The site on this target poses a mixed chemical problem: a binder must satisfy the backbone hydrogen bonds of an exposed strand edge, cover the nonpolar side chains beside it, and accommodate the charged residues around the rim. The target is a ferrous iron transporter FeoA-like domain-containing protein from Ignavibacteriota, and the binder is a 79-residue miniprotein. Nothing here is measured; all structures and effects are predicted.

Target sequence: MCNLTDFKKGSKVRIADISAGYGAKRNLMNIGLSVGDIIEIKRISSLRGPIIVLYENTEIAIGHGLAQKILAEGI

Starting binder: DDNATIEENVAFLRRFKRREPRAFEYLARARLRLLESPGGPQVFSTARLSPEGRRAFRALAAVSEDMTAEQFRRWLERQ

Modelled complex:
């Protein structure tokens, strides 16, 4: 089980845990992303920048710090 | 779009800025906040963007992929 920044482009993962603070959890809930959801890593960053994931045909950019607090498992 | 060169992405962004300057500023600011440390938004969804806006979002991501927030801010000033 790894955080989102540990996966390579093209990985499909299931969100297992979100250890972020309440504000960040609210932001994720507002866009519909929660524990149990499946996403695909679409773009990663070489400079610890934001990543882009695909969720239900929608691209979502996630800041590096928040991505480090989202645990997932490869599927 | 994932196959677009940096030059193609820059050209698209210049045209997009000319046609939709407010949308460009919105997306550029959103990208900058994602690159900045804890003071900016940590998540941004493209669900409400037009197809052209989604292309602009991807182009901004591609152009800034290897930039710090400060490098990207300076790049924006040249556009």
């Amino acid at each position: 089980m790894c955080n989102l920044t540990d996966f390579k482009k093209g990985s499909k993962v299931r969100i297992a845990d979100i250890s972020a603070g309440y504000g960040a959890k609210r932001n994720l809930m507002n866009i519909g992303l929660s524990v149990g959801d499946i996403i695909e890593i679409k773009r990663i960053s070489s400079l610890r920048g934001p990543i882009i994931v695909l969720y239900e045909n929608t691209e979502i950019a996630i800041g590096h710090g928040l991505a480090q607090k989202i645990l997932a498992e490869g599927i | 779009d994932d196959n677009a060169t940096i030059e193609e992405n820059v050209a698209f962004l210049r045209r997009f800025k000319r046609r939709e300057p407010r949308a460009f500023e919105y997306l550029a600011r959103a990208r900058l906040r994602l690159l900045e440390s804890p003071g900016g938004p940590q998540v941004f969804s493209t669900a409400r963007l037009s197809p052209e806006g989604r292309r602009a979002f991807r182009a901004l991501a591609a152009v800034s992929e290897d930039m710090t927030a400060e490098q990207f801010r300076r790049w924006l000033e040249r556009q």

At the start, binder residues 42, 44 and 46 pair through their backbone with target Gly63, Ala61 and Glu59. The short strand within this stretch covers target Ile31, while the binder's second helix rests on target Pro50. Each round is compared with the working design, the best so far.

Round 1 puts aspartate in place of Pro41 and asparagine in place of Thr46, which together are predicted to help binding. Both sit in loops flanking the strand. Pro41 has no steady contact, whereas Asp41 lies against target Ala24 and forms a salt bridge with target Lys69. Asn46 keeps threonine's contacts with target Glu59 and adds a hydrogen bond. Either could account for the gain, and both are carried forward.

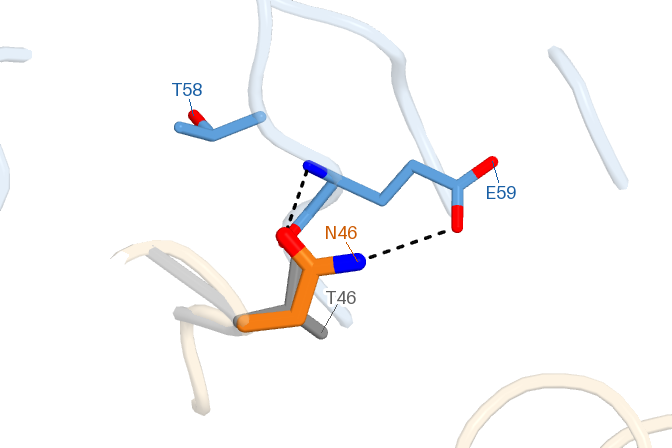
Asparagine in place of Thr46 beside target Thr58 and Glu59, with the old side chain gray, the new one orange and target residues blue. Each close-up shows one of several predicted models, with close polar atoms joined by dashes; the text follows the consensus of the predictions, so the two can differ.

In round 2, with leucine in place of Gly40, predicted binding is better than that of the working design. This loop residue only grazes target Leu66, much as glycine does, but neighboring Asp41 now packs against target Leu66 and Lys69. Leucine may act indirectly by restricting a flexible loop. The swap is kept.

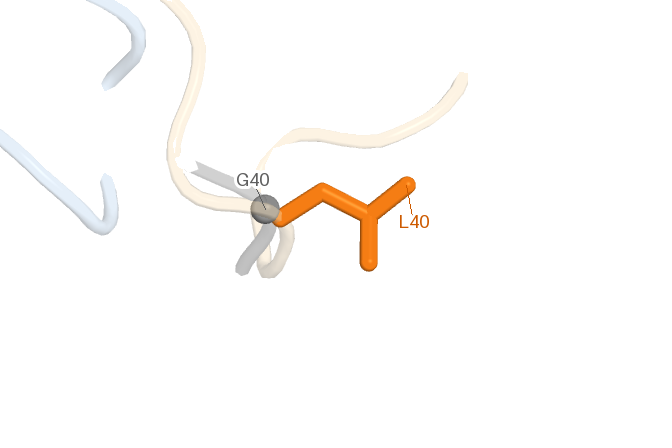
Leucine in place of Gly40, with no target residue near enough to draw.

With glutamine in place of Arg31 in round 3, the binder is expected to track the working design closely. From the second helix, arginine hydrogen-bonds to target Ser45 and covers target Pro50; glutamine merely brushes the proline. The charge and that bond therefore seem dispensable, though Arg31 stays.

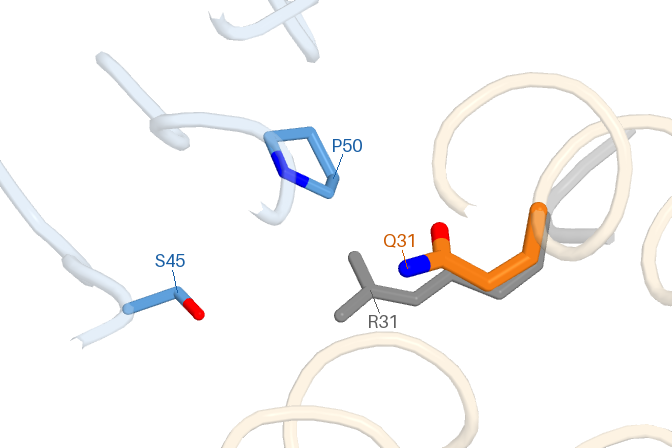
Glutamine in place of Arg31, near target Ser45 and Pro50.

The round 4 variant, with histidine in place of Ser45 and arginine in place of Asn46, is predicted to be far less able to bind. Binder Ser45 normally sits against target Ile31, and Asn46 bonds to target Glu59. The variant has no reliable modelled pose. Larger side chains may crowd the paired strands, but the two effects cannot be separated.

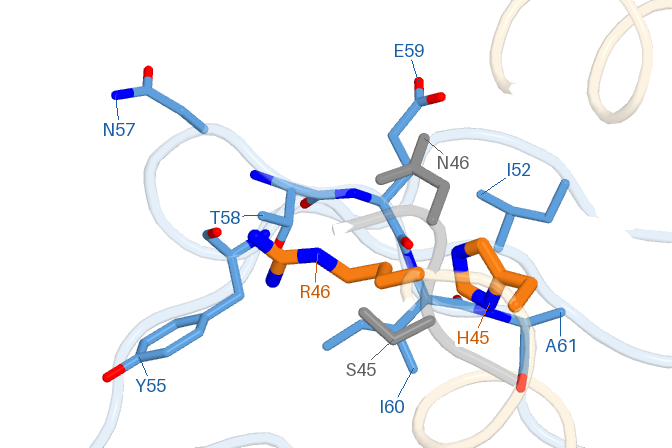
Histidine in place of Ser45 and arginine in place of Asn46, overlaid on the earlier pose near target Thr58, Glu59 and Ile60.

When round 5 puts isoleucine in place of Leu34 and tryptophan in place of Ser45, predicted binding falls steeply. No dependable pose remains to replace the packing of Leu34 on target Pro50 and Ser45 on target Ile31. Bulk at position 45 is again a suspect, although isoleucine also suits a helix less well than leucine.

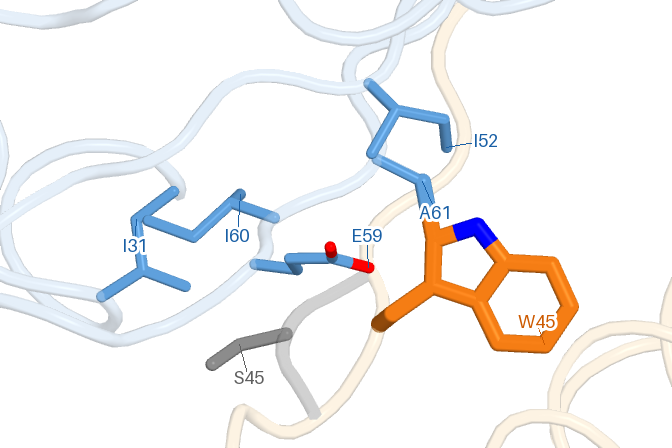
Tryptophan in place of Ser45, near target Ile31, Ile60 and Ala61.

Round 6 tests asparagine in place of Arg31, which seems to hurt modelled binding badly. Asparagine holds no steady target contact, and Asp41 loses its packing on target Lys69. Since glutamine is tolerated, lost charge is an unlikely cause; asparagine's shorter reach and weaker helix preference are more plausible.

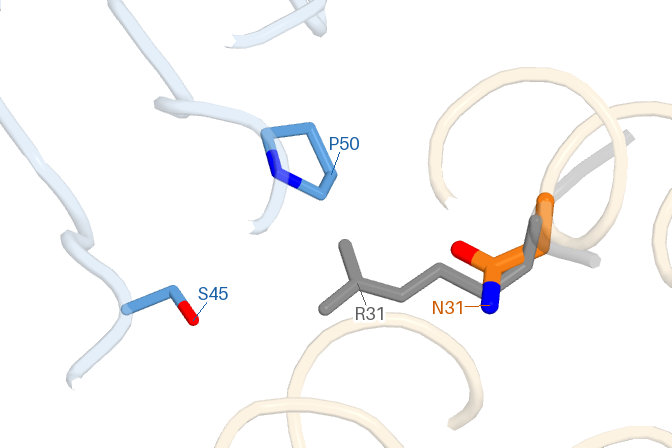
Asparagine in place of Arg31, near target Ser45 and Pro50.

After round 7 places tyrosine at Leu34 and serine at Pro38, computed binding is far worse than the working design's. Leu34 otherwise packs against target Pro50, while Pro38, in the following loop, touches target Arg48 and shares a backbone bond with target Gly65. The variant's placement is uncertain, so a crowded ring and a loosened loop both remain possible.

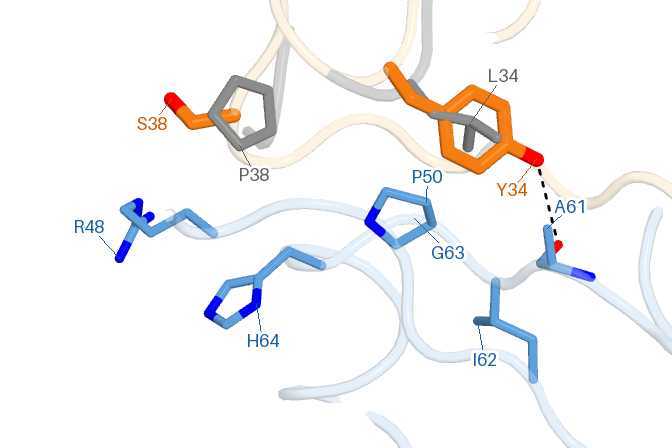
Tyrosine in place of Leu34 and serine in place of Pro38, near target Arg48, Pro50 and His64.

With leucine in place of Phe44 in round 8, the binder is expected to underperform by a wide margin, and no trustworthy pose emerges. This strand residue meets target Ala61 through a backbone bond that leucine could also make, so the contacts do not explain the loss.

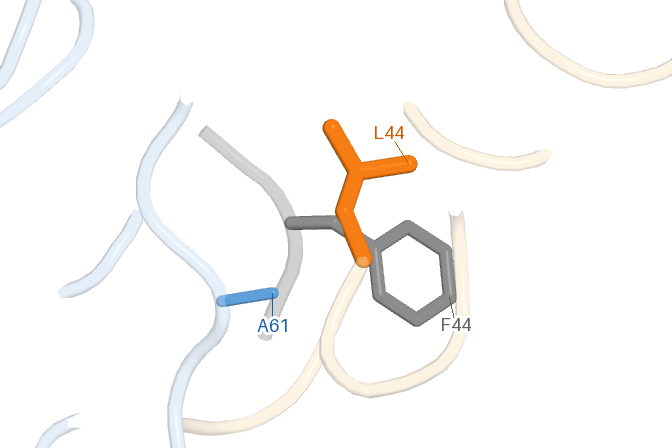
Leucine in place of Phe44, beside target Ala61.

The round 9 variant, carrying proline in place of Asp41 and threonine in place of Val43, is predicted to bind far less well. Its pose is unresolved. Proline removes the charge facing target Lys69, and threonine brings a hydroxyl to where valine packs against target Leu28 and Ile31, probably a poor setting for a polar group.

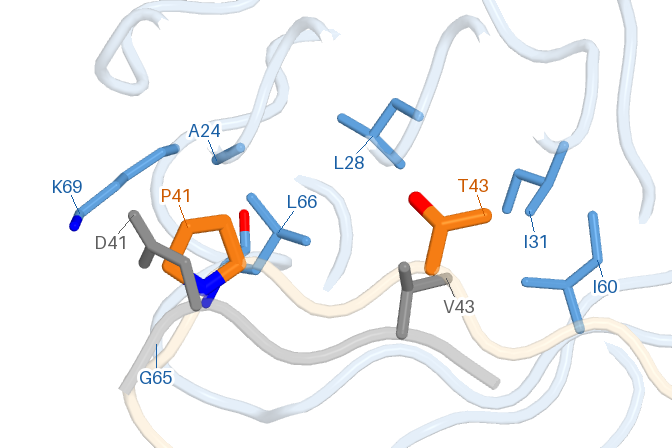
Proline in place of Asp41 and threonine in place of Val43, overlaid on the earlier pose near target Leu28, Ile31 and Lys69.

When round 10 puts methionine in place of Leu35 and valine in place of Asp41, predicted binding drops sharply. Helical Leu35 only skims target Gly49 and Pro50, whereas Asp41 supplies a salt bridge that valine cannot. That makes valine the likelier cause, though the variant has no credible pose and neither swap is isolated.

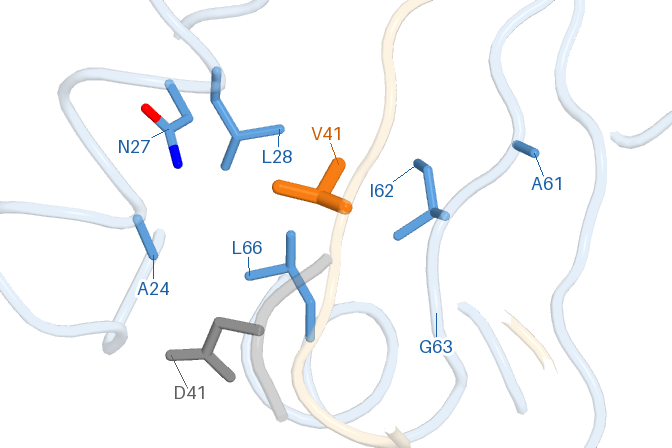
Valine in place of Asp41, overlaid on the earlier pose near target Ala24, Asn27 and Leu66.

Round 11 combines phenylalanine in place of Leu40 with proline in place of Ala47, and the pair seems to hurt modelled binding severely. Leu40 lightly touches target Leu66, and Ala47 rests on target Thr58. No clear pose results; either swap might distort a loop flanking the strand.

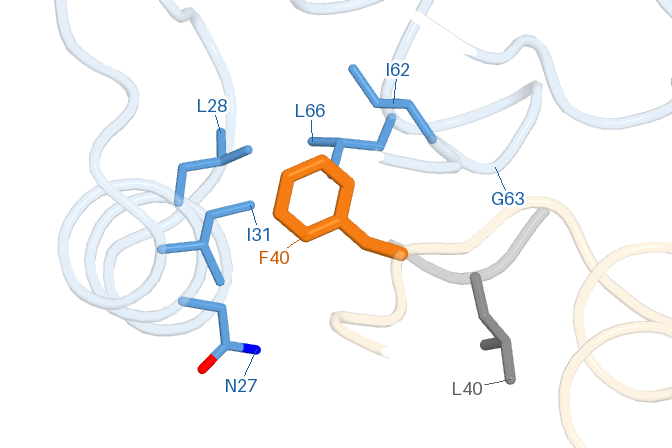
Phenylalanine in place of Leu40, overlaid on the earlier pose near target Asn27, Ile31 and Leu66.

In round 12, with tyrosine in place of Phe12 and proline in place of Asp41, predicted binding is worse than the working design's. Position 12, in the first helix, has no steady target contact either way. Pro41 still meets target Ala24 but gives up target Leu66 and Lys69, which probably explains the decline. The steeper fall in round 9 hints that Thr43 carries its own cost.

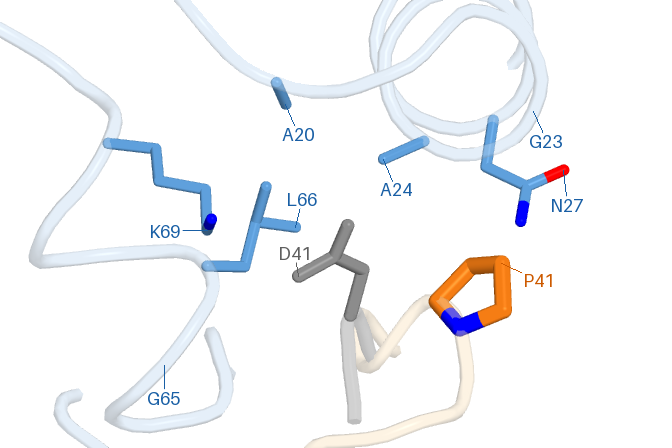
Proline in place of Asp41, near target Ala24, Leu66 and Lys69.

With leucine in place of Ser45 and glutamine in place of Glu65 in round 13, the binder is expected to fall far short of the working design. No reliable pose is found. Glutamine in the third helix cannot keep the salt bridge to target Arg43, and leucine again enlarges the side chain next to target Ile31.

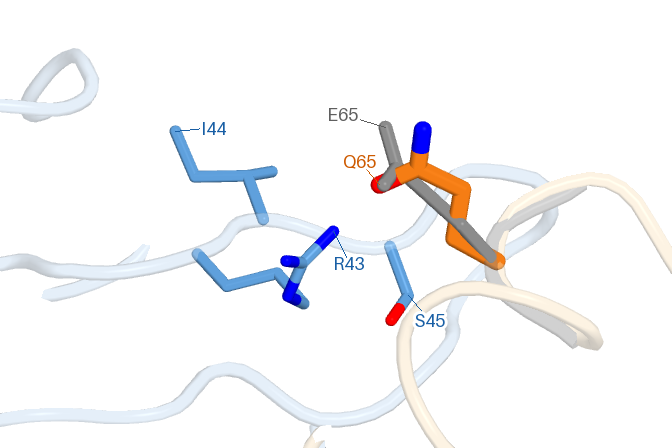
Glutamine in place of Glu65, overlaid on the earlier pose near target Arg43, Ile44 and Ser45.

The round 14 variant, with tyrosine in place of Arg31 and proline in place of Phe44, is predicted to be less able to bind. Tyr31 trades target Ser45 and Pro50 for Ile52. Pro44 keeps a backbone bond to target Ala61, presumably through its carbonyl, and packs there too. Asp41, however, loses its salt bridge, suggesting that the loop shifts.

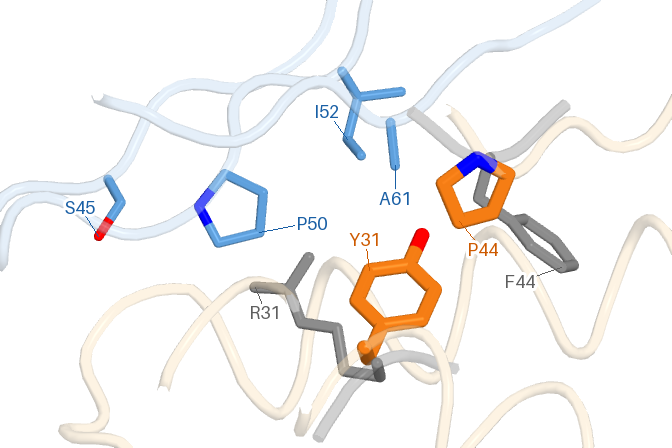
Tyrosine in place of Arg31 and proline in place of Phe44, near target Pro50, Ile52 and Ala61.

When round 15 puts valine in place of Asp2 and glutamate in place of Asp41, predicted binding goes down steeply, with no settled pose. Valine removes a salt bridge from the binder's N-terminal tail to target Lys42. Glutamate keeps the charge at 41 but may be too long for the space beside target Lys69. Either could be responsible.

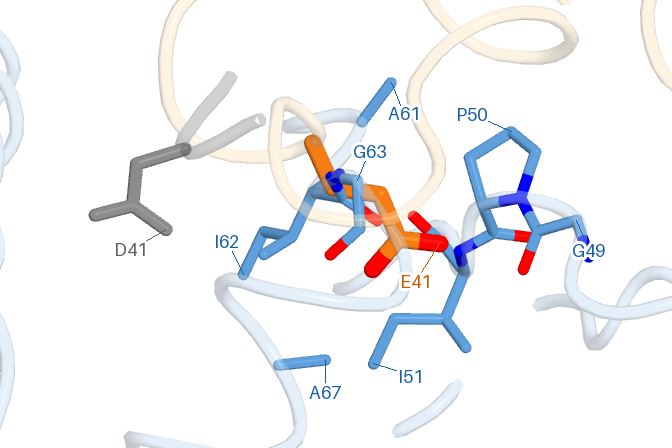
Glutamate in place of Asp41, overlaid on the earlier pose near target Ile62, Gly63 and Ala67.

Round 16 introduces leucine in place of Gln42 and threonine in place of Asn46, which together seem to help modelled binding. Leu42 keeps the backbone bond to target Gly63, and Thr46 gives up the extra hydrogen bond to target Glu59. The contacts do not explain the gain, but that extra bond appears unnecessary. Both swaps are carried forward.

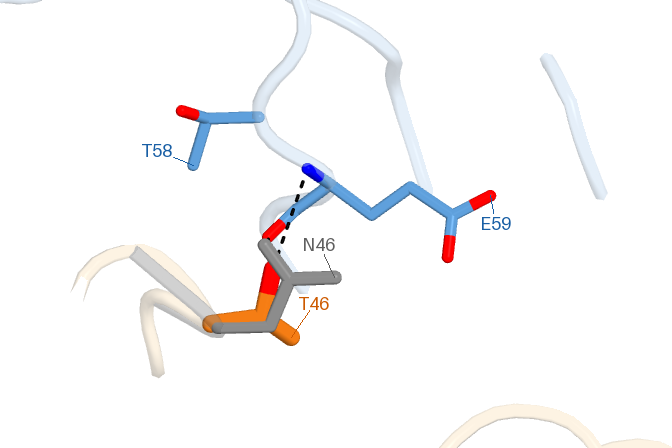
Threonine in place of Asn46, beside target Thr58 and Glu59.

In round 17, with proline in place of Glu65, predicted binding is on par with the working design's. Proline only brushes target Ser45 and Ser46, losing the salt bridge to target Arg43 and the backbone bonds to target Ser46. These seem expendable, which points toward Leu45 as the trouble in round 13. Glu65 stays.

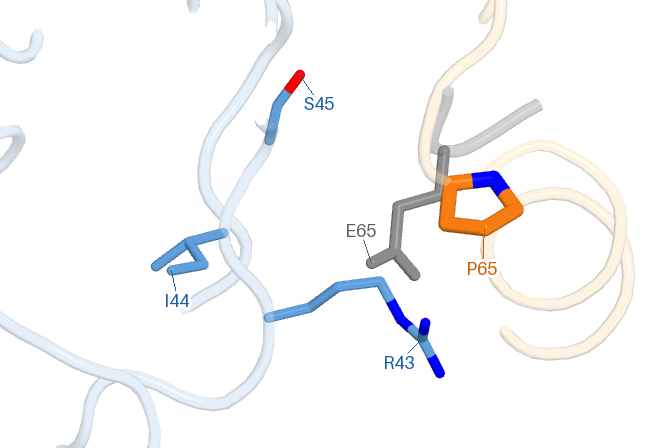
Proline in place of Glu65, near target Arg43, Ile44 and Ser45.

The best design overall comes from round 16. It differs from the start by Leu40, Asp41 and Leu42, and is predicted to bind far better, with a confidently modelled interface.

Final binder: DDNATIEENVAFLRRFKRREPRAFEYLARARLRLLESPGLDLVFSTARLSPEGRRAFRALAAVSEDMTAEQFRRWLERQ

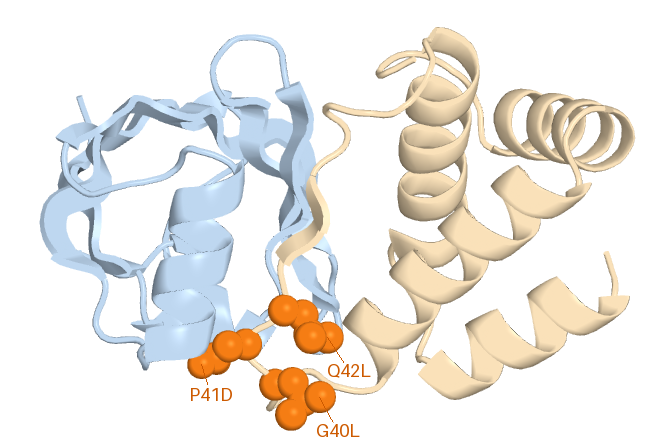
The final complex, with the target pale blue, the binder pale orange and side chains that differ from the start as orange spheres.

The predictions favor a binder whose residues 42 to 46 pair with the target edge at Gly63, Ala61 and Glu59. They favor leucine at 40, aspartate at 41 facing target Lys69, nonpolar valine at 43 against target Leu28 and Ile31, phenylalanine at 44 and a small residue at 45, with Leu42 and Thr46 supported as a pair. Binder Leu34 and Leu35 cover target Pro50, where position 31 accepts arginine or glutamine, and the charge at 65 appears optional. Asparagine at 31 and leucine at 44 are the clearest things to avoid. Bulk at 45, a polar group at 43 and replacement of Asp41 also look unfavorable, though that evidence comes only from paired swaps.